A site that mixes greasy side chains with charges and amides poses a chemical problem: a binder must cover the nonpolar surface without stranding the polar groups beside it. Here that site spans helices, strand and loops of a plasmid stabilization protein from Flavobacterium sp. All structures and outcomes below are computational predictions, and none comes from an assay.

The target: MEIIFMNSYLRALKKIKNADLILDLNKAIENVENAVTFSEILNVKKLSGFSNCYRIKVNNYRIGLVLDNNVITFVQFEHRKDIYKKFP

The starting binder, and first running best: DEEDEELEKNIVALYRLILKHLEKQAQRIRDSSESAKESVAEIIENLIDVIKEREKELGDDENKELSKELKELREESEKLLRRMKKLIKQ

In silico complex, binder last:
């Protein structure tokens, strides 16, 4: 699927110091990249109250996604306790 | 040390994946609105800033393969930004 990255996602990456977490983020991007349809994306859930907002679970962290016209936008990345303060 | 090297390898791979998708997006938006092109250019600018910050953190490892890869990624990203700015002028 087509992927877009927002500045908020890129800024969140600066503070990561864990090699395994970065590797898992790479795997999450590759999973979305290789998916033909949205249903093929692993560890994804829809957010209640929003029609086009989703998240991917990566260990104790979450990637905030927006789906629009078969384009997946990576909006945010944060710990599960903090992600919903910043996303959507 | 080996732990820092693994982290930097994974970060370089991550930035390369991001740049790959920005290159695809830049190619797809050639005929898109000026607003869409400006949005992509902004994201490329932020990627360049993120890479520069990582280069600073790497510091004394300038002779490492990873330092070279970060420099190459930054230069590739700057080249892409210049291409996007040309498209905006049209």
């Amino acid at each position: 699927m087509e992927i877009i990255f927002m500045n908020s996602y890129l800024r969140a990456l600066k503070k990561i110091k864990n090699a395994d977490l970065i590797l898992d983020l790479n795997k999450a991007i590759e999973n979305v990249e290789n998916a033909v349809t949205f249903s093929e994306i692993l560890n994804v859930k829809k957010l209640s109250g929003f029609s086009n907002c989703y998240r991917i679970k990566v260990n104790n962290y979450r990637i905030g996604l927006v789906l629009d016209n078969n384009v997946i936008t990576f909006v945010q990345f944060e710990h599960r306790k903090d992600i919903y303060k910043k996303f959507p | 040390d080996e732990e820092d090297e693994e982290l930097e390898k994974n970060i370089v791979a991550l930035y390369r994946l991001i740049l790959k998708h920005l290159e695809k997006q830049a190619q797809r938006i050639r005929d898109s609105s000026e607003s869409a092109k400006e949005s992509v250019a902004e994201i490329i600018e932020n990627l360049i800033d993120v890479i520069k910050e990582r280069e600073k953190e790497l510091g004394d490892d300038e002779n490492k393969e990873l330092s070279k890869e970060l420099k190459e990624l930054r230069e590739e990203s700057e080249k892409l930004l210049r291409r996007m700015k040309k498209l905006i002028k049209q």

## Trial 1

Does A13V do anything to predicted binding? Yes, it strengthens it. Ala13, on the binder's first helix, only grazes the target's Asn26, whereas valine rests against it, probably filling a small gap. The replacement is kept.

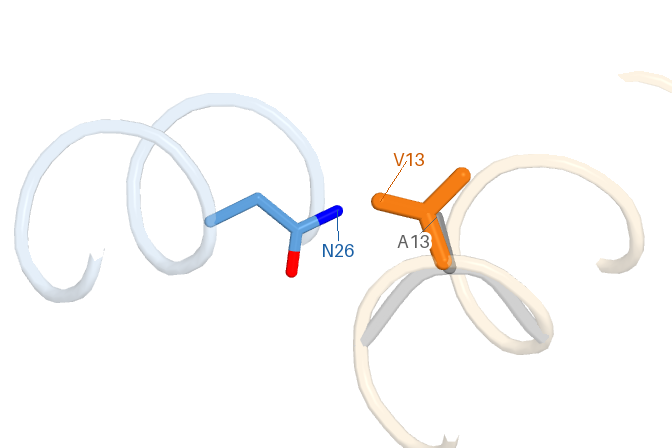
A13V beside target Asn26, with the old side chain gray, the new one orange and target residues blue. Dashes in these pictures mark polar contacts in a single prediction; the text follows the consensus of the predictions, so the two can differ.

## Trial 2

Is it true that L7H, V13P and I43V together would impair recognition? True, predicted recognition suffers. Binder position 7 trades target Ala19 for Ile22, and Val43 gains packing, but Pro13 hardly reaches target Asn26. The binder's Asn10 also loses its hydrogen bonds. Proline may distort the helix, though it is not tested alone.

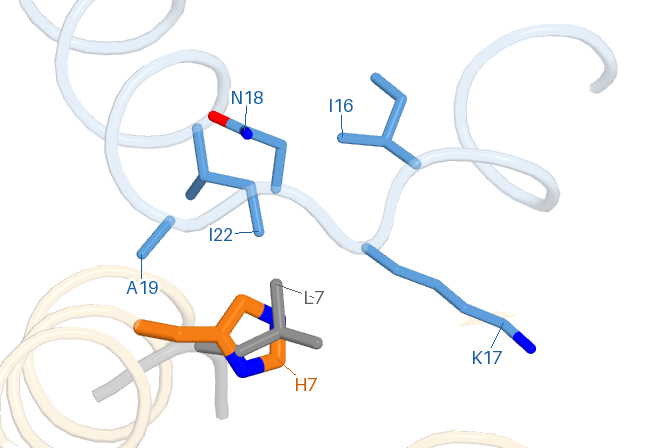
L7H near target Lys17, Ala19 and Ile22.

## Trial 3

Is the version with E6R and N46I a better binder than the running best? Yes, it is predicted to be, and both replacements stay. Arg6 forms a salt bridge with target Asp20, which the original glutamate would be expected to repel. On the second helix, Ile46 exchanges a hydrogen bond to target Asn7 for packing against Asn7, Leu10 and Arg11. Either change could explain the gain.

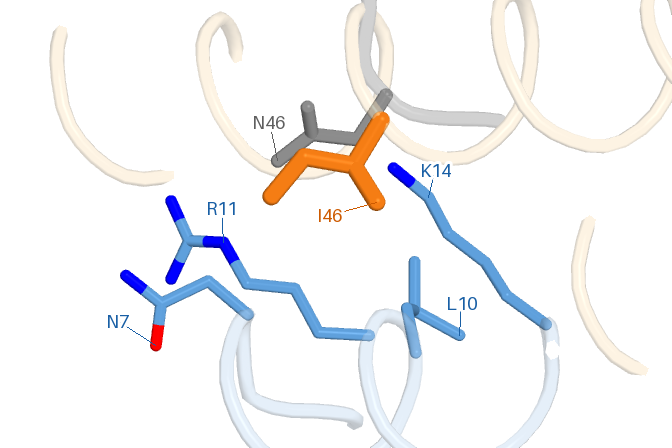
N46I near target Asn7, Leu10 and Arg11.

## Trial 4

Does L17N affect modelled binding at all? Not really, it is neutral. The binder's Leu17 lies against target Asn26, Ile29 and Glu30, while asparagine instead hydrogen-bonds to Asn26. That bond may offset the lost packing. Leucine stays.

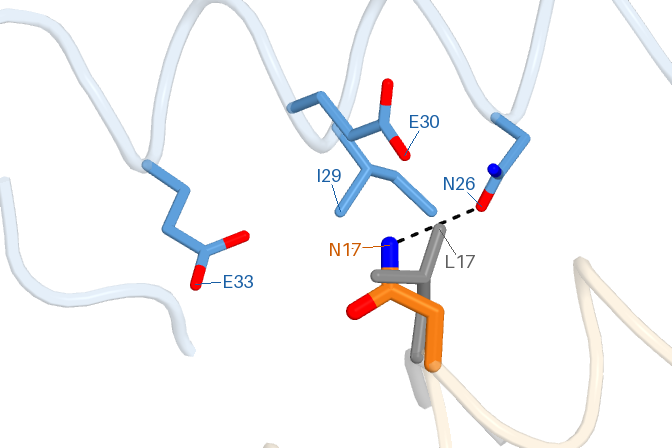
L17N near target Asn26, Ile29 and Glu30.

## Trial 5

Suppose someone claims that L14I with L17I would impair recognition. Are they right? Yes, in the prediction. Ile14 leaves target Ile22 for Leu25 and Ile29 and loses a backbone hydrogen bond to Asn26, while Ile17 only brushes the target. Branching close to the backbone may suit this stretch less well than leucine's shape.

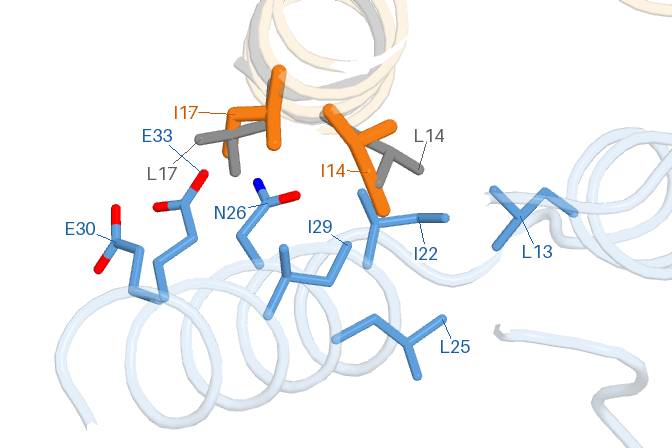
L14I and L17I near target Ile22, Leu25, Asn26 and Ile29.

## Trial 6

Do R28S and E53S make a better binder than the running best? No, the two designs are predicted to be on par, so neither replacement is kept. Ser28 gives up the salt bridge to target Glu2, and Ser53 settles against target Lys14. Either the bridge matters little or the changes cancel.

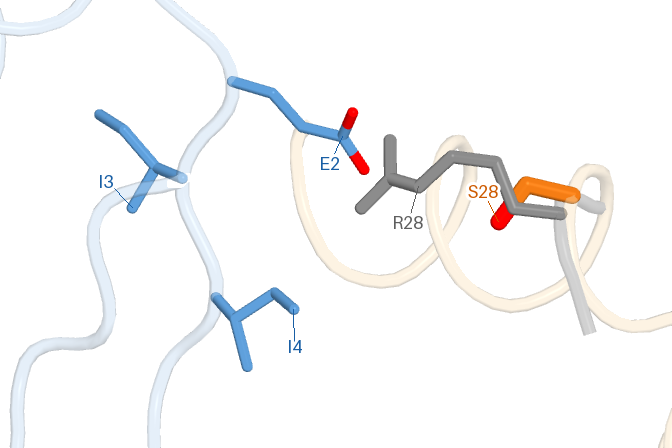
R28S near target Glu2 and Ile4.

## Trial 7

Do L7M and L17I change predicted binding? Yes, they weaken it. Met7 swaps target Asn18 for Ile22, and Ile17 again makes only glancing contact. The binder's Asn10 also loses its bond to the backbone of target Ala19. The repeat casts suspicion on Ile17 without isolating it.

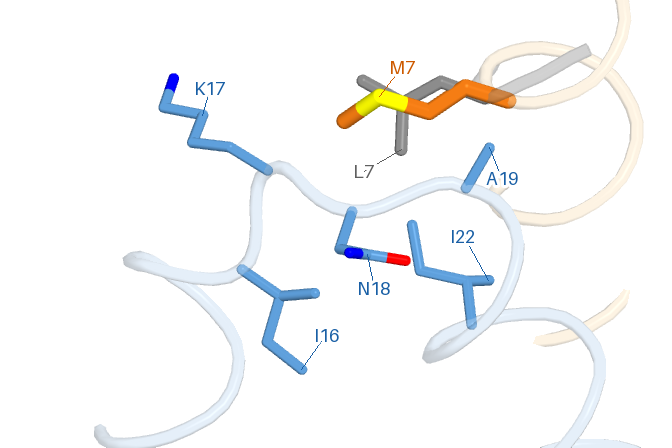
L7M near target Lys17, Asn18, Ala19 and Ile22.

## Trial 8

True or false: N10D, I46L and E53N would impair recognition? True, and the predicted loss is large. Unlike asparagine, Asp10 cannot donate a side-chain hydrogen bond to the backbone of target Ala19, and the binder's Arg6 loses its bridge to Asp20. Leu46 keeps isoleucine's partners, and Asn53 loses only a faint contact. Aspartate is therefore the likeliest cause, though unproven.

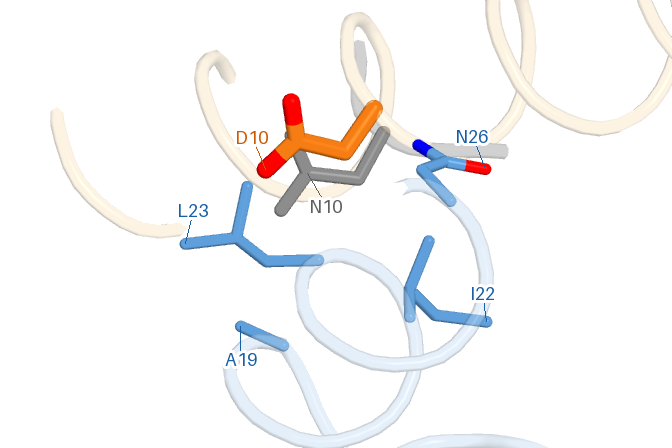
N10D near target Ala19, Ile22, Leu23 and Asn26.

## Trial 9

Would Q25L with I43R outdo the running best? Yes, the model favors the pair, and both are carried forward. The binder's Leu25 has less contact with target Ile4 than glutamine does. Arg43 keeps isoleucine's contact with target Leu10 and adds hydrogen bonds to Asn7 and the Phe5 backbone. Its long stem and polar tip plausibly suit this mixed surface.

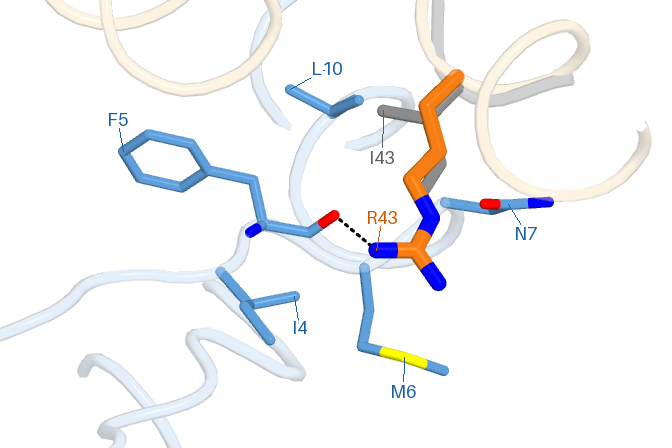
I43R near target Phe5, Asn7 and Leu10.

## Trial 10

Do L17K and I46Q have any effect on computed binding? Yes, they weaken it. The binder's new Lys17 bridges to target Glu33, but its Lys20 loses that same partner, so the bridge may simply change hands. Gln46 no longer packs against target Asn7, and the binder's Glu42 loses its links to Asn7 and Arg11.

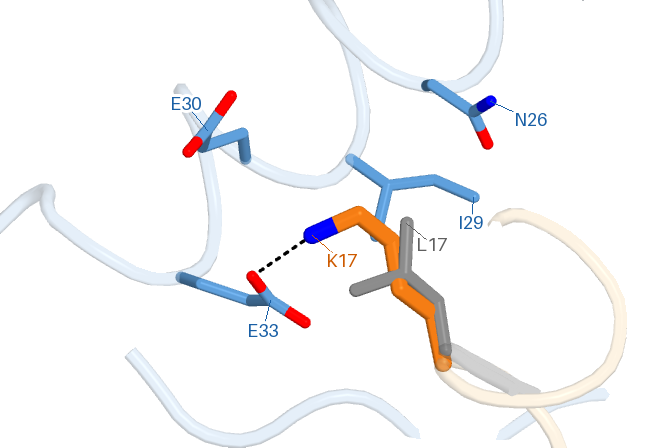
L17K near target Asn26, Ile29 and Glu33.

## Trial 11

Is it fair to say that I11L, A36V and V50M would impair recognition? No, recognition is predicted to improve, and all three are kept. Leu11 retains the contact with target Ile22, and position 36 stays clear of the target. Met50 reaches target Leu13 as well as Lys14, which valine already touches. That extra nonpolar coverage is a plausible, unisolated explanation.

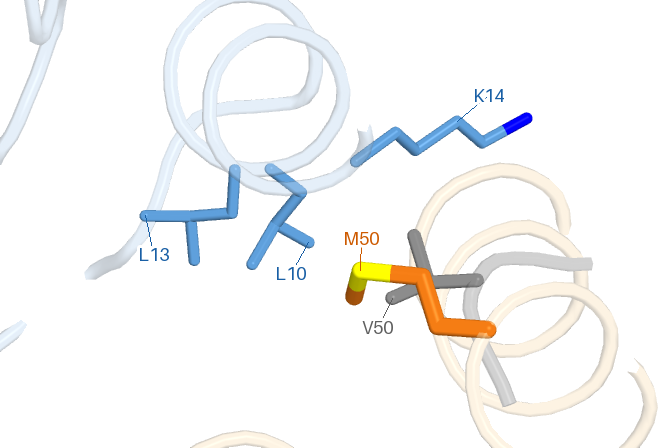
V50M near target Leu13 and Lys14.

## Trial 12

Is the version with L25K, R43L and E57Q better than the running best? No, it is predicted to bind more poorly. Leu43 preserves arginine's packing but cannot hydrogen-bond to the backbone of target Phe5. Lys25 merely skims target Ile4, and Gln57 loses a faint contact with target Lys17. The result fits a role for arginine's polar tip without proving one.

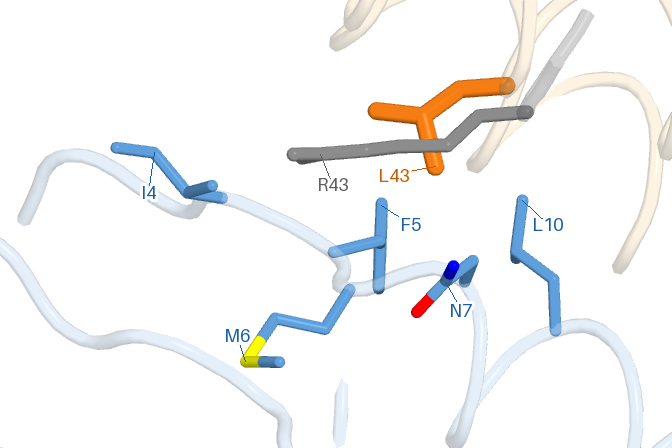
R43L near target Phe5, Met6, Asn7 and Leu10.

## Trial 13

Do R28I and E57A alter expected binding? Not really, and neither is adopted. Ile28 loses the bridge to target Glu2, and Ala57 loses a marginal contact with target Lys17. As in trial 6, the bridge appears dispensable.

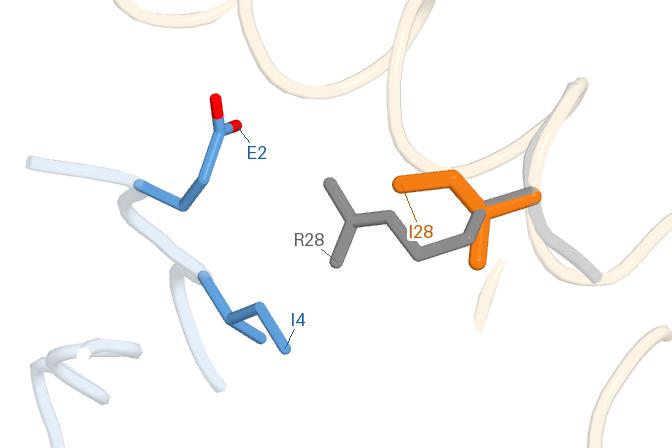
R28I near target Glu2 and Ile4.

## Trial 14

Is it true that E3F with R6K would impair recognition? Not true; predicted recognition holds steady, and the running best stands. Phe3 loses glutamate's slight touch on target Ala19. Lys6 reproduces arginine's contact with Ala19 and its bridge to target Asp20, suggesting that either positive side chain serves.

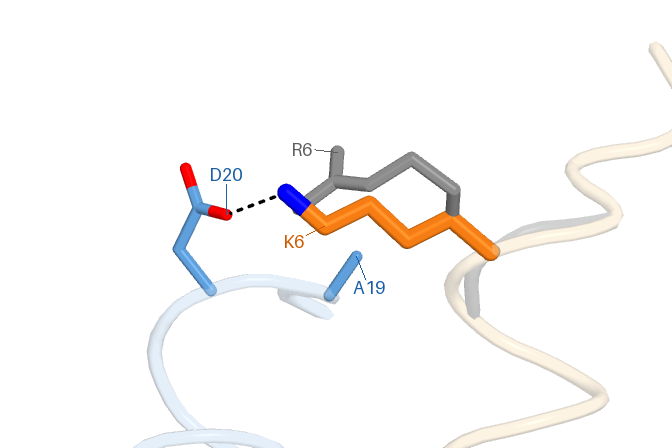
R6K near target Ala19 and Asp20.

## Trial 15

Would L7H and H21N beat the running best? No, they give a poorer predicted binder. His7 keeps leucine's partners and adds target Ile22, so its contacts explain no loss. Asn21 bonds to the backbone of target Ile3 and still touches Phe5, but gives up histidine's hydrogen bond to Glu33. The binder's Lys20 loses Glu33 too, which may add to the cost.

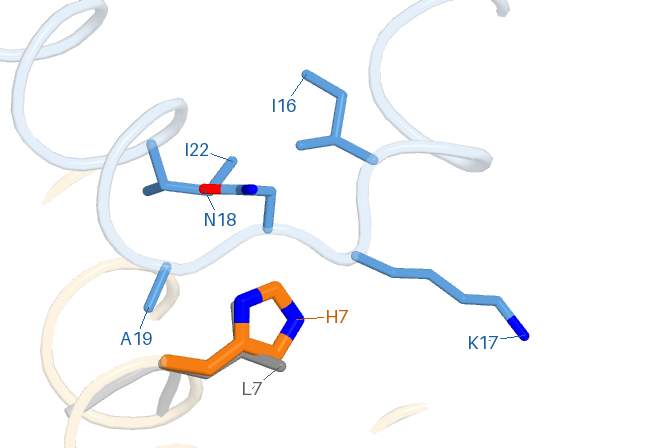
L7H near target Lys17, Ala19 and Ile22.

## Trial 16

Do L7E, H21I and R28E do anything to predicted binding? Yes, they weaken it greatly. Glu7 loses leucine's hold on target Lys17 and Ala19. Ile21 packs against target Phe5 and Leu10 but cannot hydrogen-bond to Glu33. Glu28 touches target Ile4 in place of bridging to Glu2, whose charge it now shares. The damage cannot be assigned to any one replacement.

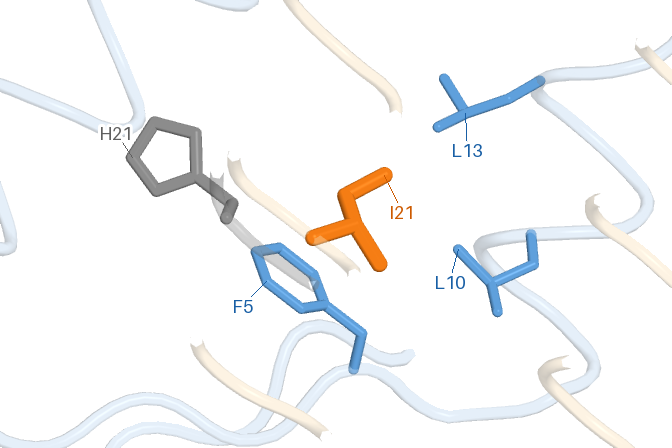
H21I near target Phe5, Leu10 and Leu13, with the old binder laid onto the new pose.

## What the target wants

The overall best comes from trial 11. It carries E6R, I11L, A13V, Q25L, A36V, I43R, N46I and V50M, and is predicted to bind far better than the start, with a confidently modelled interface.

Its sequence: DEEDERLEKNLVVLYRLILKHLEKLAQRIRDSSESVKESVAERIEILIDMIKEREKELGDDENKELSKELKELREESEKLLRRMKKLIKQ

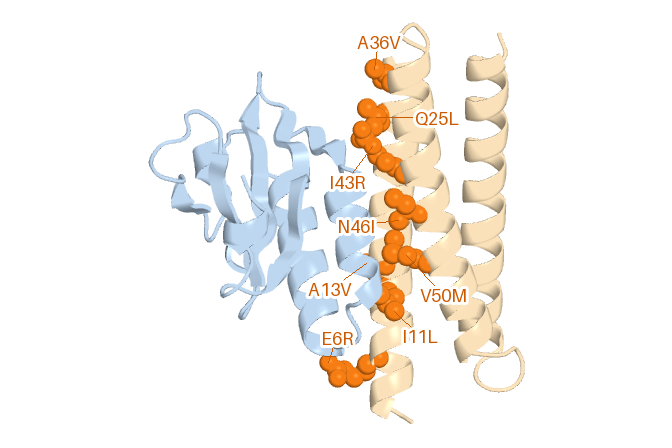
The final complex, with the target pale blue, the binder pale orange and side chains that differ from the start as orange spheres.

On the binder's first helix, the predictions favor nonpolar side chains at positions 7, 11, 13, 14 and 17, running from the target's Lys17 past Ile22 and Asn26 to Ile29, although asparagine also serves at 17. Polar partners accompany them: a positive charge at 6 for target Asp20, asparagine at 10 for the target's Ala19 backbone, and histidine at 21 beside Lys20 for target Glu33.

On the second helix, they favor arginine at 43 for the target's Phe5 backbone, isoleucine at 46 over target Leu10, and methionine at 50 reaching target Leu13. Binder positions 3, 28, 53 and 57 seem more forgiving.

The predictions argue against proline at 13, isoleucine at 17, aspartate at 10, and giving up the binder's Leu7, His21 or Arg43. These warnings all rest on grouped replacements, so they are less secure than the lone result favoring valine at 13.